# An antibody against RNA polymerase subunit omega, mutation by mutation

The surface this antibody covers has a helical face, where small hydrophobic side chains sit beside lysines, and a long, charged loop near the C-terminus. It belongs to DNA-directed RNA polymerase subunit omega from an unclassified Candidatus Omnitrophota bacterium. Every structure here is computed rather than measured, as is every verdict on whether binding rises, falls or holds.

Target sequence: MKEDYVPLEKLLDAAGGSVYKLTVLAAKRAFQLADGEKPLIENPDEKFLDNALEEIAEKKIKIANREREEKK

Starting Fv: VH: QVQLQQSGAELMKPGASVKISCKSTGYTFTDYYMEWIKQRPGHGLEWIGEINPENGKINYNEKFKGKATFTADTSSNTAYMQLSSLTFEDSAVYYCARLEDDVLYIKIDYWGQGTSVTVSS VL: DIVMTQSPSSLSASLGGRVTITCKASQDIYLDLGWYQHRPGKGPRLLIHYARTLAPGIPSRFSGGGSGRDYSFNISNLEPEDIATYYCLQLEEGSTFGGGTKLEIK

Predicted structure:
Amino acid sequence: MKEDYVPLEKLLDAAGGSVYKLTVLAAKRAFQLADGEKPLIENPDEKFLDNALEEIAEKKIKIANREREEKK
Amino acid sequence: QVQLQQSGAELMKPGASVKISCKSTGYTFTDYYMEWIKQRPGHGLEWIGEINPENGKINYNEKFKGKATFTADTSSNTAYMQLSSLTFEDSAVYYCARLEDDVLYIKIDYWGQGTSVTVSS
Amino acid sequence: DIVMTQSPSSLSASLGGRVTITCKASQDIYLDLGWYQHRPGKGPRLLIHYARTLAPGIPSRFSGGGSGRDYSFNISNLEPEDIATYYCLQLEEGSTFGGGTKLEIK
Repeated sequence: MKEDYVPLEKLLDAAGGSVYKLTVLAAKRAFQLADGEKPLIENPDEKFLDNALEEIAEKKIKIANREREEKK
Repeated sequence: QVQLQQSGAELMKPGASVKISCKSTGYTFTDYYMEWIKQRPGHGLEWIGEINPENGKINYNEKFKGKATFTADTSSNTAYMQLSSLTFEDSAVYYCARLEDDVLYIKIDYWGQGTSVTVSS
Repeated sequence: DIVMTQSPSSLSASLGGRVTITCKASQDIYLDLGWYQHRPGKGPRLLIHYARTLAPGIPSRFSGGGSGRDYSFNISNLEPEDIATYYCLQLEEGSTFGGGTKLEIK
């Protein structure tokens, strides 16, 4: 059985296909959750990064969507 | 300090065209979309559209296609909106505003002071 | 196009009171929502972005919440300077303002 893992490609949809943006999205959201923001999922874990990834997997959050070239 | 300085008030006749400028200082002009917003008296705020000054990409509210045209001059850090074929319904205060999109956040954070356009016979 | 339905269109409340304004989006907007204050004779001012994050310098008596399609905005401990029109703005796909809520304080 392989149901323990969410494929990376499904998470990448929330980040416009960018692994870099996915990593930044998850990290920034994890910091919000650590600062006391309410999770958007029903059964949050103790680990904030796992909760952020679960929010992404459940399509609760995604990157800000003004498509532009990568830059600083 | 981020500042958006708009051109002054315009008194126009129906059928004419007007061009409003928005000069940016205090930040890197090409890193942010420039937004245009209409405030008609007795009505709320209405998004006209936006331009990416880096590459010239424009997104219009469909209502304003054919009415509004956007340009950006990166040498002067100035965005422009032209309104064509003016009617009385184009009488409004027009704002430019900066859009910030970070990976997590998106917001319109700084606004120009507004430009009043009055269309009168 | 995303439609934003803002309620109520007007409010009247007492100093020191609390008001609630809501916005409903026609589709999920993933917390890409801001709340703006527009006082007579001034340009609009950002109060809240990302549905609930206070903008710099904005007092904590302003708050926001919600997710998906349903968002709320609250002002507690109303002060005279809060007389204004308030707007939600979705930024997920293009930009769409709600119809606005005119706040009066008695």

Numbering runs sequentially along each chain, not by an antibody scheme. Antibody residues are marked heavy or light, and unmarked residues are the target's.

At the start, heavy CDR-H3 spans the helical V24, L25, K28 and Q32 and the loop's I63 to R68. Both chains meet R66, while light CDR-L1 covers L40, K59, I61 and K62. Each trial mutates the best design so far, the incumbent, which stays unless it is beaten.

## Trial 1: heavy E50P + heavy D102S + heavy Y105F

Problem: Do these mutations favour binding or disfavour it?

Solution: They strongly disfavour it, by prediction. In the incumbent, heavy E50 forms a salt bridge with R66 and heavy D102 with K28, while heavy Y105 only grazes A64. The variant has no reliable pose to inspect, but removing both acids from this basic surface is a plausible cause.

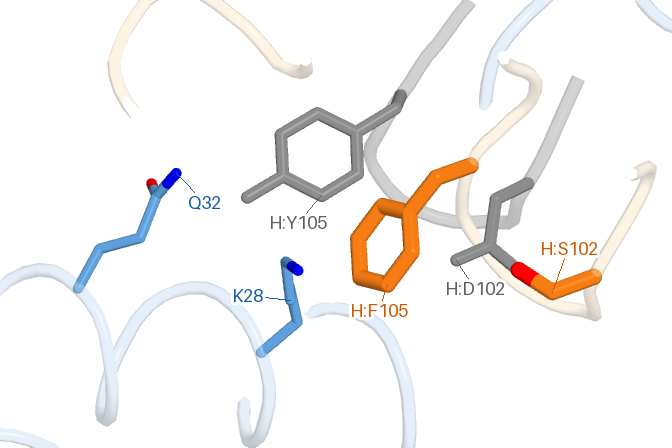
Heavy D102S + heavy Y105F near target K28 and Q32, with old side chains gray, new ones orange and target residues blue. In every panel, a dashed line is a polar contact in that particular model; a bond that most other predictions lack is treated as absent in the text.

## Trial 2: heavy E50D + light R52N

Problem: Does this pair strengthen or weaken the complex?

Solution: It weakens the modelled complex. The shorter heavy D50 still pairs with R66, but light N52, in CDR-L2, gives up arginine's salt bridge to E37 and merely brushes Q32. The pose shifts, and heavy D31 and heavy D101 release R68. Either mutation could be responsible.

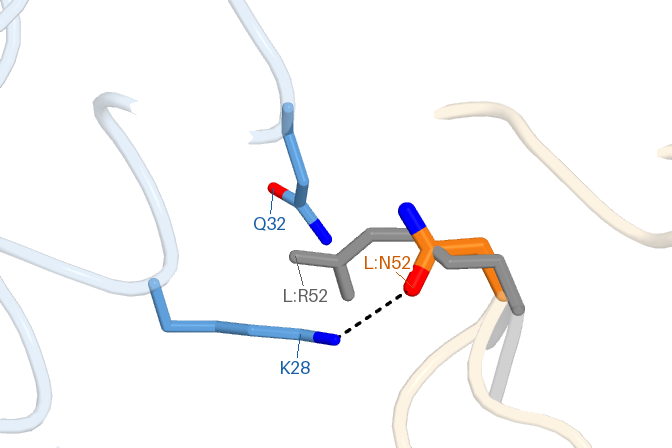
Light R52N near target K28 and Q32, with the old binder overlaid on the new pose.

## Trial 3: heavy D102A + heavy Y105R

Problem: Would this be considered an affinity-maturing change?

Solution: No, it erodes predicted affinity. Alanine cannot replace the salt bridge to K28, and heavy R105 finds no steady partner. Heavy V103 also loses its backbone hydrogen bond with A64, suggesting that these mutations unsettle the way CDR-H3 lies on the target.

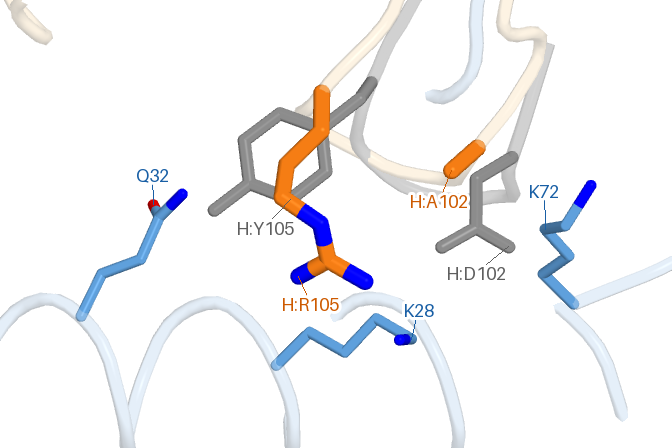
Heavy D102A + heavy Y105R with target K28, Q32 and K72.

## Trial 4: light Y30I + light E92L

Problem: Tighter or looser binding after these mutations?

Solution: Looser, the prediction says. Light I30 keeps I61 and K62 but lacks tyrosine's reach to K59. Light L92, in CDR-L3, rests against K62 without the former salt bridge. Light D32 takes over that pairing, apparently not enough to compensate, and CDR-L2 loses packing on Q32 and E37.

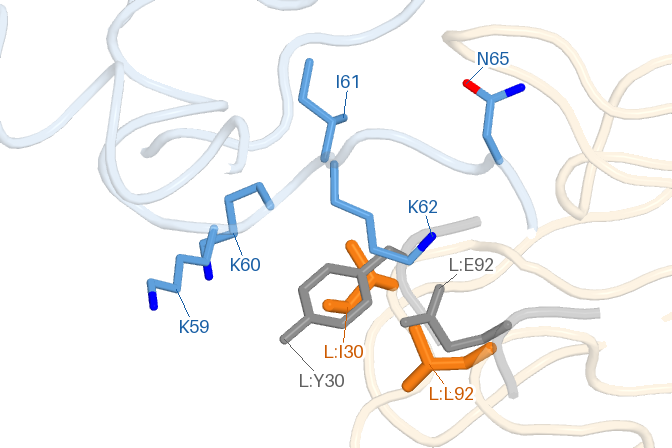
Light Y30I + light E92L beside target K59 to K62 and N65.

## Trial 5: heavy V103Q + heavy L104H + light Y30W

Problem: Does this trio favour binding or disfavour it?

Solution: It heavily disfavours computed binding. Heavy V103 had nestled against V24, L25 and I63, heavy L104 against K28 and Q32, and light Y30 against K59, I61 and K62. No trustworthy pose emerges. Polar glutamine seems a poor match for the greasy patch, though histidine and the bulkier tryptophan may contribute.

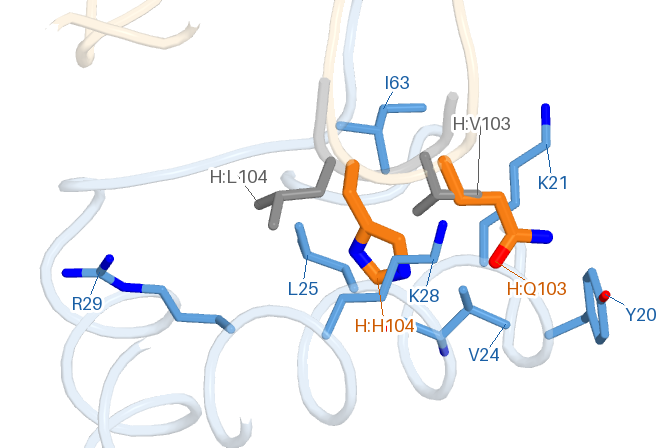
Heavy V103Q + heavy L104H, placed on the incumbent's pose, near target V24, L25, K28 and I63.

## Trial 6: heavy L99F + light Y30D

Problem: Do these mutations strengthen or weaken the complex?

Solution: They are predicted to weaken it greatly. Heavy L99 had lain against R66, where a rigid ring might crowd the arginine. Aspartate at light 30 suits the nearby lysines in charge but offers little surface for I61. Both explanations are guesses, since the variant's pose is uncertain.

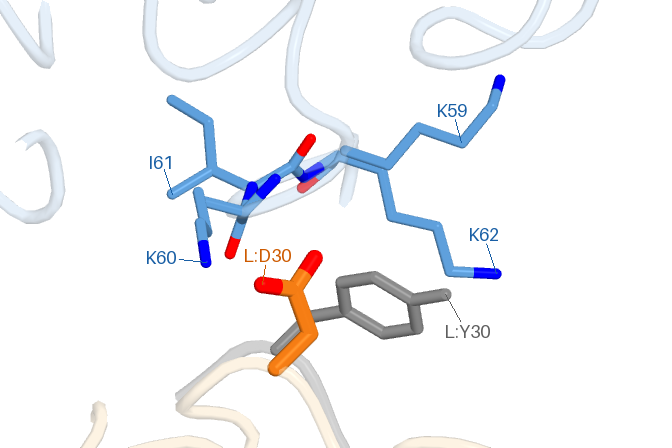
Light Y30D, placed on the incumbent's pose, beside target K59 to K62.

## Trial 7: heavy L104M + light E92D

Problem: Would this pair count as affinity-maturing?

Solution: Yes, it matures predicted affinity and becomes the incumbent. Heavy M104 keeps leucine's contacts with K28 and Q32 and adds L25 and R29, while neighbouring heavy V103 gains K21. Light D92 preserves the salt bridge to K62. Flexible methionine may fit the helix more closely, although the shorter acid could also help.

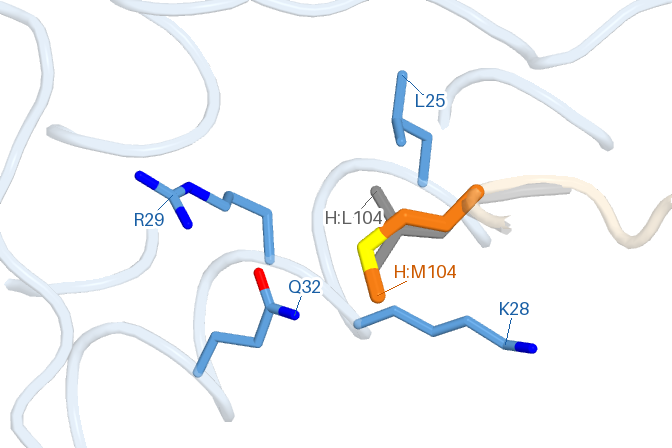
Heavy L104M with target L25, K28, R29 and Q32.

## Trial 8: heavy D31P + heavy Y33F

Problem: Tighter or looser after these CDR-H1 mutations?

Solution: Neither, really, in the model, so the incumbent stays. Proline drops heavy D31's backbone hydrogen bond to R68. Heavy F33 loses tyrosine's bond to the E67 backbone, but its ring lies against R66 and E67. Heavy E35 gains a salt bridge to R66 as heavy D101 loses its own to R68, so the changes may cancel.

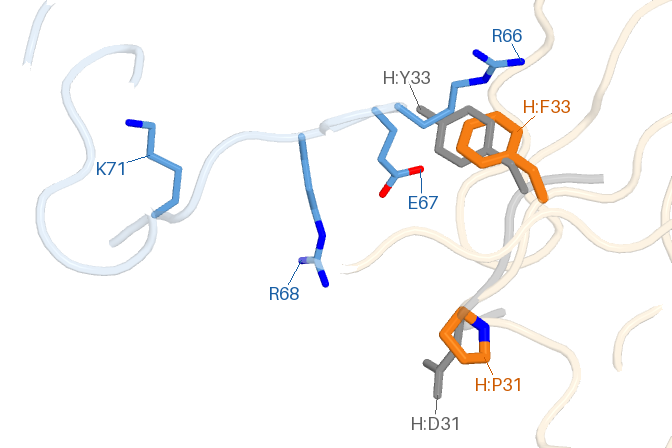
Heavy D31P + heavy Y33F with target R66, E67, R68 and K71.

## Trial 9: heavy E50W + heavy N55Y + heavy I106L

Problem: Do these mutations favour binding or disfavour it?

Solution: They favour predicted binding, and all are carried forward. In CDR-H2, heavy W50 trades a salt bridge for broad packing on R66 and E67, and heavy E35 supplies the counter-charge to R66. Heavy L106 adds N65 to its contacts with A64 and R66. Heavy N55 hardly met the target, and its replacement makes no lasting contact.

Heavy Y33 now hydrogen-bonds to E67's side chain instead of its backbone, while heavy D31 and heavy D101 let go of R68. Better enclosure of R66 and E67 may outweigh those losses.

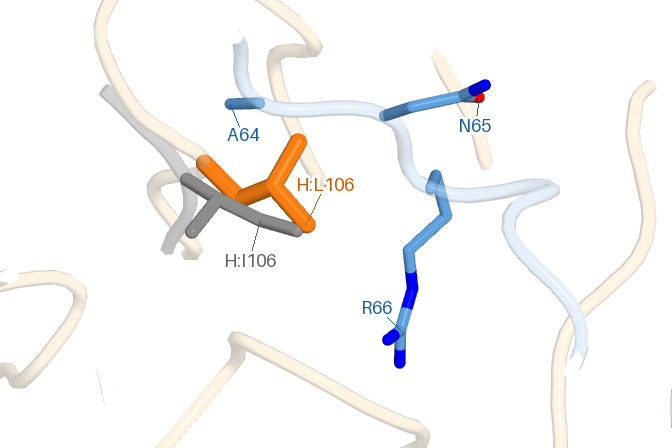
Heavy I106L with target A64, N65 and R66.

## Trial 10: heavy D101Q + light D32Q

Problem: Does this pair strengthen or weaken the complex?

Solution: It strengthens the computed complex, giving a new incumbent. Heavy Q101 hydrogen-bonds to the R66 backbone just as aspartate did, and light Q32, like its predecessor, only skims the target. Some CDR-H3 packing on I63 and N65 even disappears. The contacts do not explain the gain, though neutral amides may be easier to bury than unpaired acids.

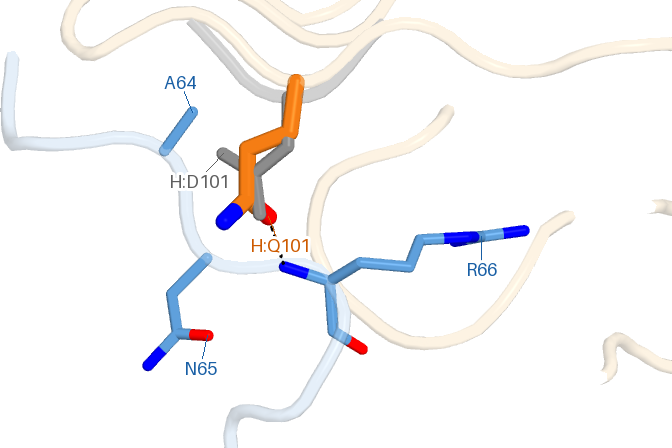
Heavy D101Q with target A64, N65 and R66.

## Trial 11: heavy E35Q + light E93S

Problem: Would these mutations be considered affinity-maturing?

Solution: No, predicted affinity erodes sharply. Heavy E35 was the charged partner of R66, whereas light E93 scarcely reached E70. With no dependable pose the cause is unsettled, but leaving an enclosed arginine without its acid is the likelier one.

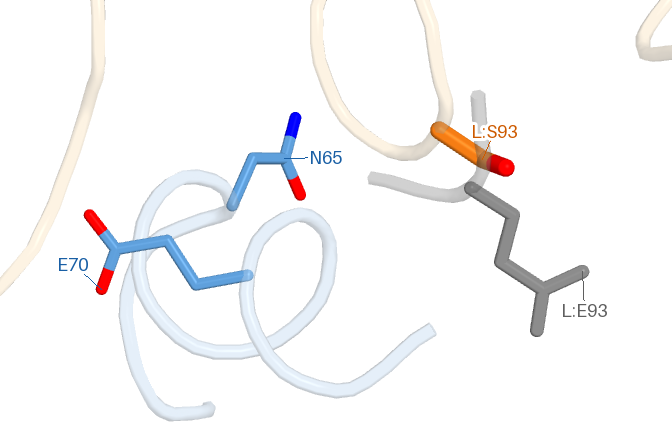
Light E93S with target N65 and E70.

## Trial 12: heavy V103L + light L31I + light E93Y

Problem: Tighter or looser binding with this trio?

Solution: Neither, by prediction, and the incumbent holds. Heavy L103 exchanges L25 for I63 but keeps K21, V24 and the backbone bond with A64. Light I31 covers L40 and I61 as leucine did. Light Y93 adds packing on E69 and E70, while E37 swaps its salt bridge with light R52 for a hydrogen bond with light T53. Conservative hydrophobic swaps seem tolerated here.

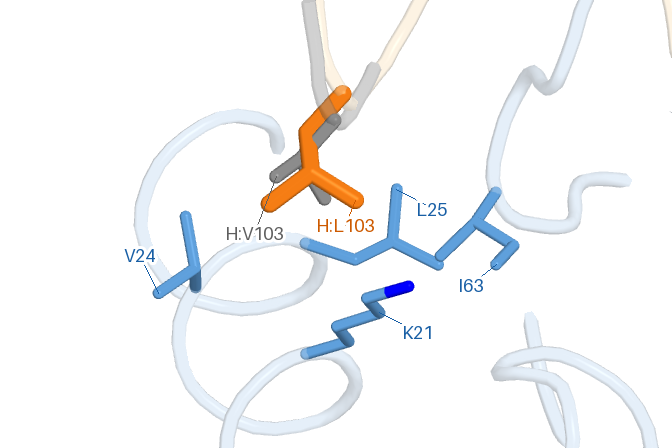
Heavy V103L with target K21, V24, L25 and I63.

## Trial 13: heavy E35D + light Y30D

Problem: Does this pair favour binding or disfavour it?

Solution: It strongly disfavours modelled binding. Heavy D35 still pairs with R66, but light G94 loses its backbone hydrogen bond to that arginine. Light D30 gains a salt bridge with K62 while abandoning K59 and I61, and light L31 comes off L40. A new charge pair appears to be poor compensation for tyrosine's broad coverage.

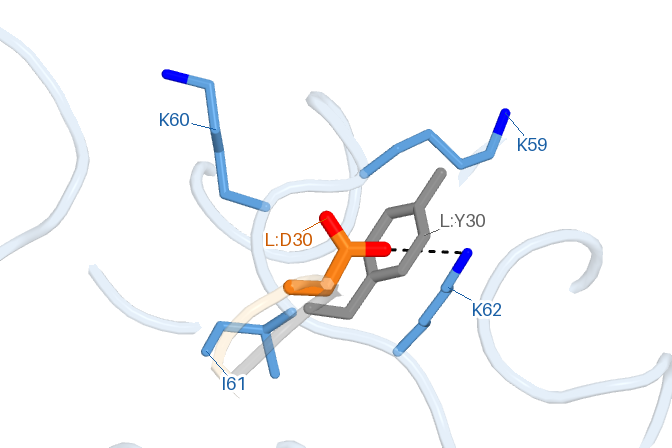
Light Y30D beside target K59 to K62.

## Trial 14: heavy W50E + heavy V103P

Problem: Do these mutations strengthen or weaken the complex?

Solution: They weaken it severely in the prediction. Heavy E50 regains its salt bridge to R66 but loses tryptophan's contact with E67. Proline has no backbone NH to donate, and heavy P103 loses the bond with A64, leaving K21, V24 and L25 for I63 alone. The pose moves and heavy Y33 parts from R66 and E67, so both sites probably suffer.

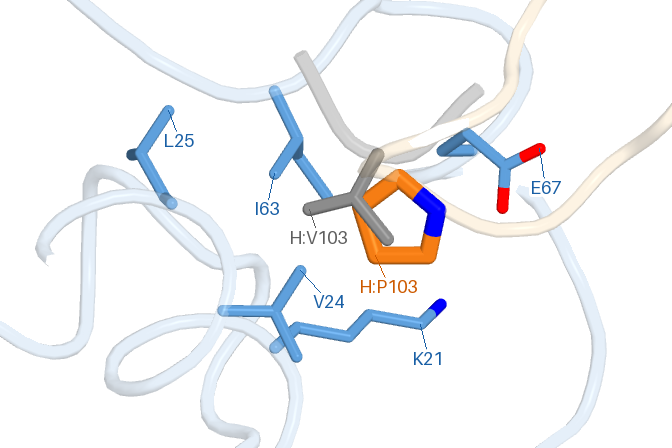
Heavy V103P with target K21, V24, L25, I63 and E67.

## Trial 15: heavy Y33N + light Y30I

Problem: Would this count as an affinity-maturing change?

Solution: No, expected affinity falls a long way. Heavy N33 hardly reaches R66 and E67, which tyrosine covered, and the hydrogen bond to E67 goes. Light I30 again misses K59, and light-chain packing on L40, Q32 and E37 is lost. Since phenylalanine was tolerated in trial 8, the ring at heavy 33 may matter more than its hydroxyl.

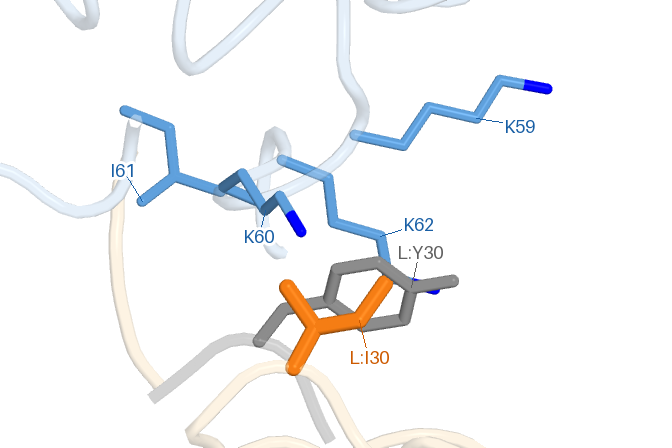
Light Y30I beside target K59 to K62.

## Trial 16: heavy Y105I + heavy L106I + light Y50I

Problem: Tighter or looser after these isoleucines go in?

Solution: Looser, as computed. Heavy I105 still only grazes A64, and heavy I106 retains A64 and R66. The clearest change is at light 50, where tyrosine lay against Q32 and isoleucine falls short. That may explain the drop, though the heavy mutations could also alter the shape of CDR-H3.

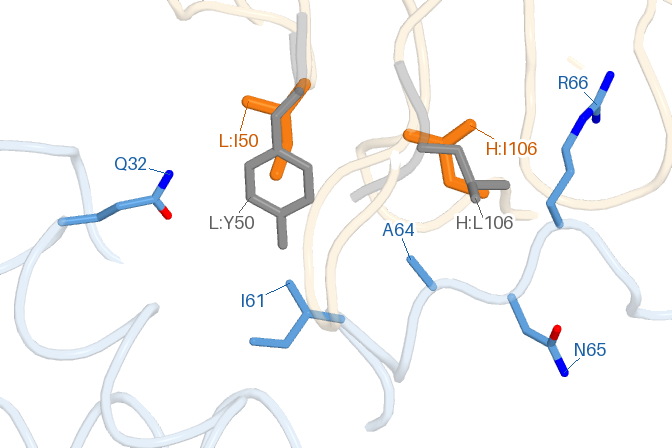
Heavy L106I + light Y50I with target Q32, I61 and A64 to R66.

## Trial 17: heavy W50D + light Y50L

Problem: Do these mutations favour binding or disfavour it?

Solution: They disfavour predicted binding. Heavy D50 forms a salt bridge with R66 but gives up tryptophan's packing on R66 and E67, and heavy K57 loses its salt bridge to E67. Light L50, like isoleucine before it, hardly meets Q32. Both sites seem better served by an aromatic ring.

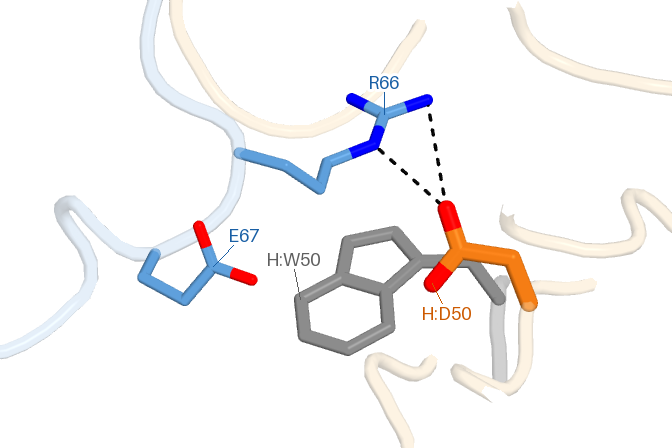
Heavy W50D with target R66 and E67.

## Trial 18: heavy K57R + heavy D102Y + light G94Y

Problem: Does this trio strengthen or weaken the complex?

Solution: It greatly weakens the modelled complex. Heavy R57 keeps lysine's charge but not its salt bridge to E67. Heavy Y102 leans on K28 without neutralising it. Light Y94 loses glycine's backbone hydrogen bond to R66, as heavy Q101 loses its bond to the R66 backbone. The added bulk may disrupt the close fit around this loop.

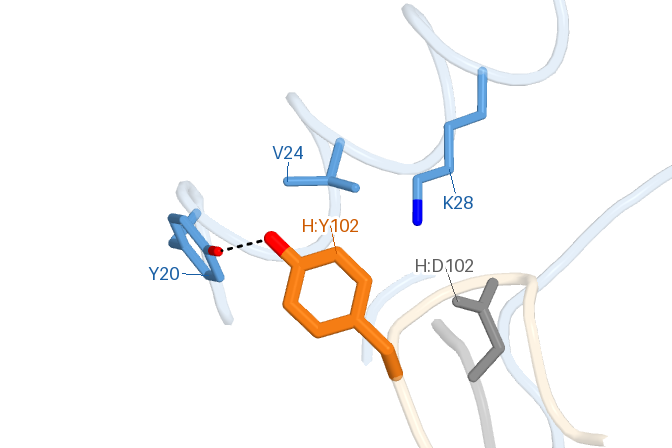
Heavy D102Y with target Y20, V24 and K28.

## What this target wants

The best design comes from trial 10. It carries heavy E50W + N55Y + D101Q + L104M + I106L and light D32Q + E92D, has a confidently modelled interface, and is predicted to bind far better than the start.

Final Fv: VH: QVQLQQSGAELMKPGASVKISCKSTGYTFTDYYMEWIKQRPGHGLEWIGWINPEYGKINYNEKFKGKATFTADTSSNTAYMQLSSLTFEDSAVYYCARLEQDVMYLKIDYWGQGTSVTVSS VL: DIVMTQSPSSLSASLGGRVTITCKASQDIYLQLGWYQHRPGKGPRLLIHYARTLAPGIPSRFSGGGSGRDYSFNISNLEPEDIATYYCLQLDEGSTFGGGTKLEIK

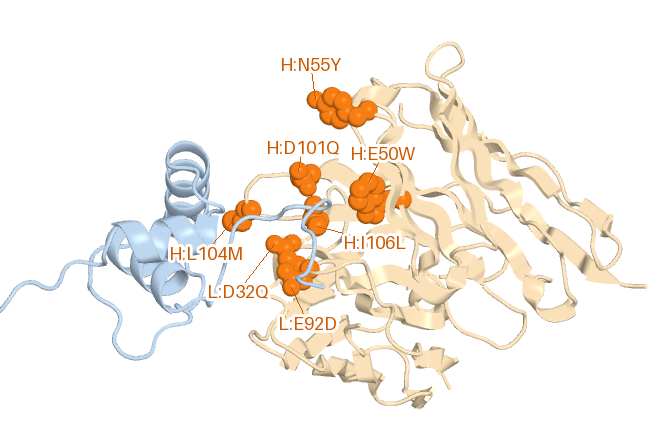
The final complex, with the target pale blue, the binder pale orange and side chains that differ from the start as orange spheres.

Mutations always came in groups, so preferences at single positions are inferences. The predictions favour enclosing R66 and E67 with aromatic rings at heavy 33 and 50, leucines at heavy 99 and 106, and counter-charges from heavy E35 and heavy K57. Heavy Q101, light G94 and light S95 add hydrogen bonds to R66.

On the helix, they favour valine or leucine at heavy 103, with its backbone free to bond to A64, flexible methionine at heavy 104, and aspartate at heavy 102 facing K28. On the light chain, they favour tyrosines at 30 and 50, a branched hydrophobic residue at 31 for L40 and I61, and an acid at 92 for K62.

The changes to avoid, by these predictions, are proline or glutamine at heavy 103, bulk at light 94, and removing the acids that face K28 and R66. Despite the target's many basic residues, every variant that traded an interface aromatic for an acid was predicted to bind less well, even with a new salt bridge.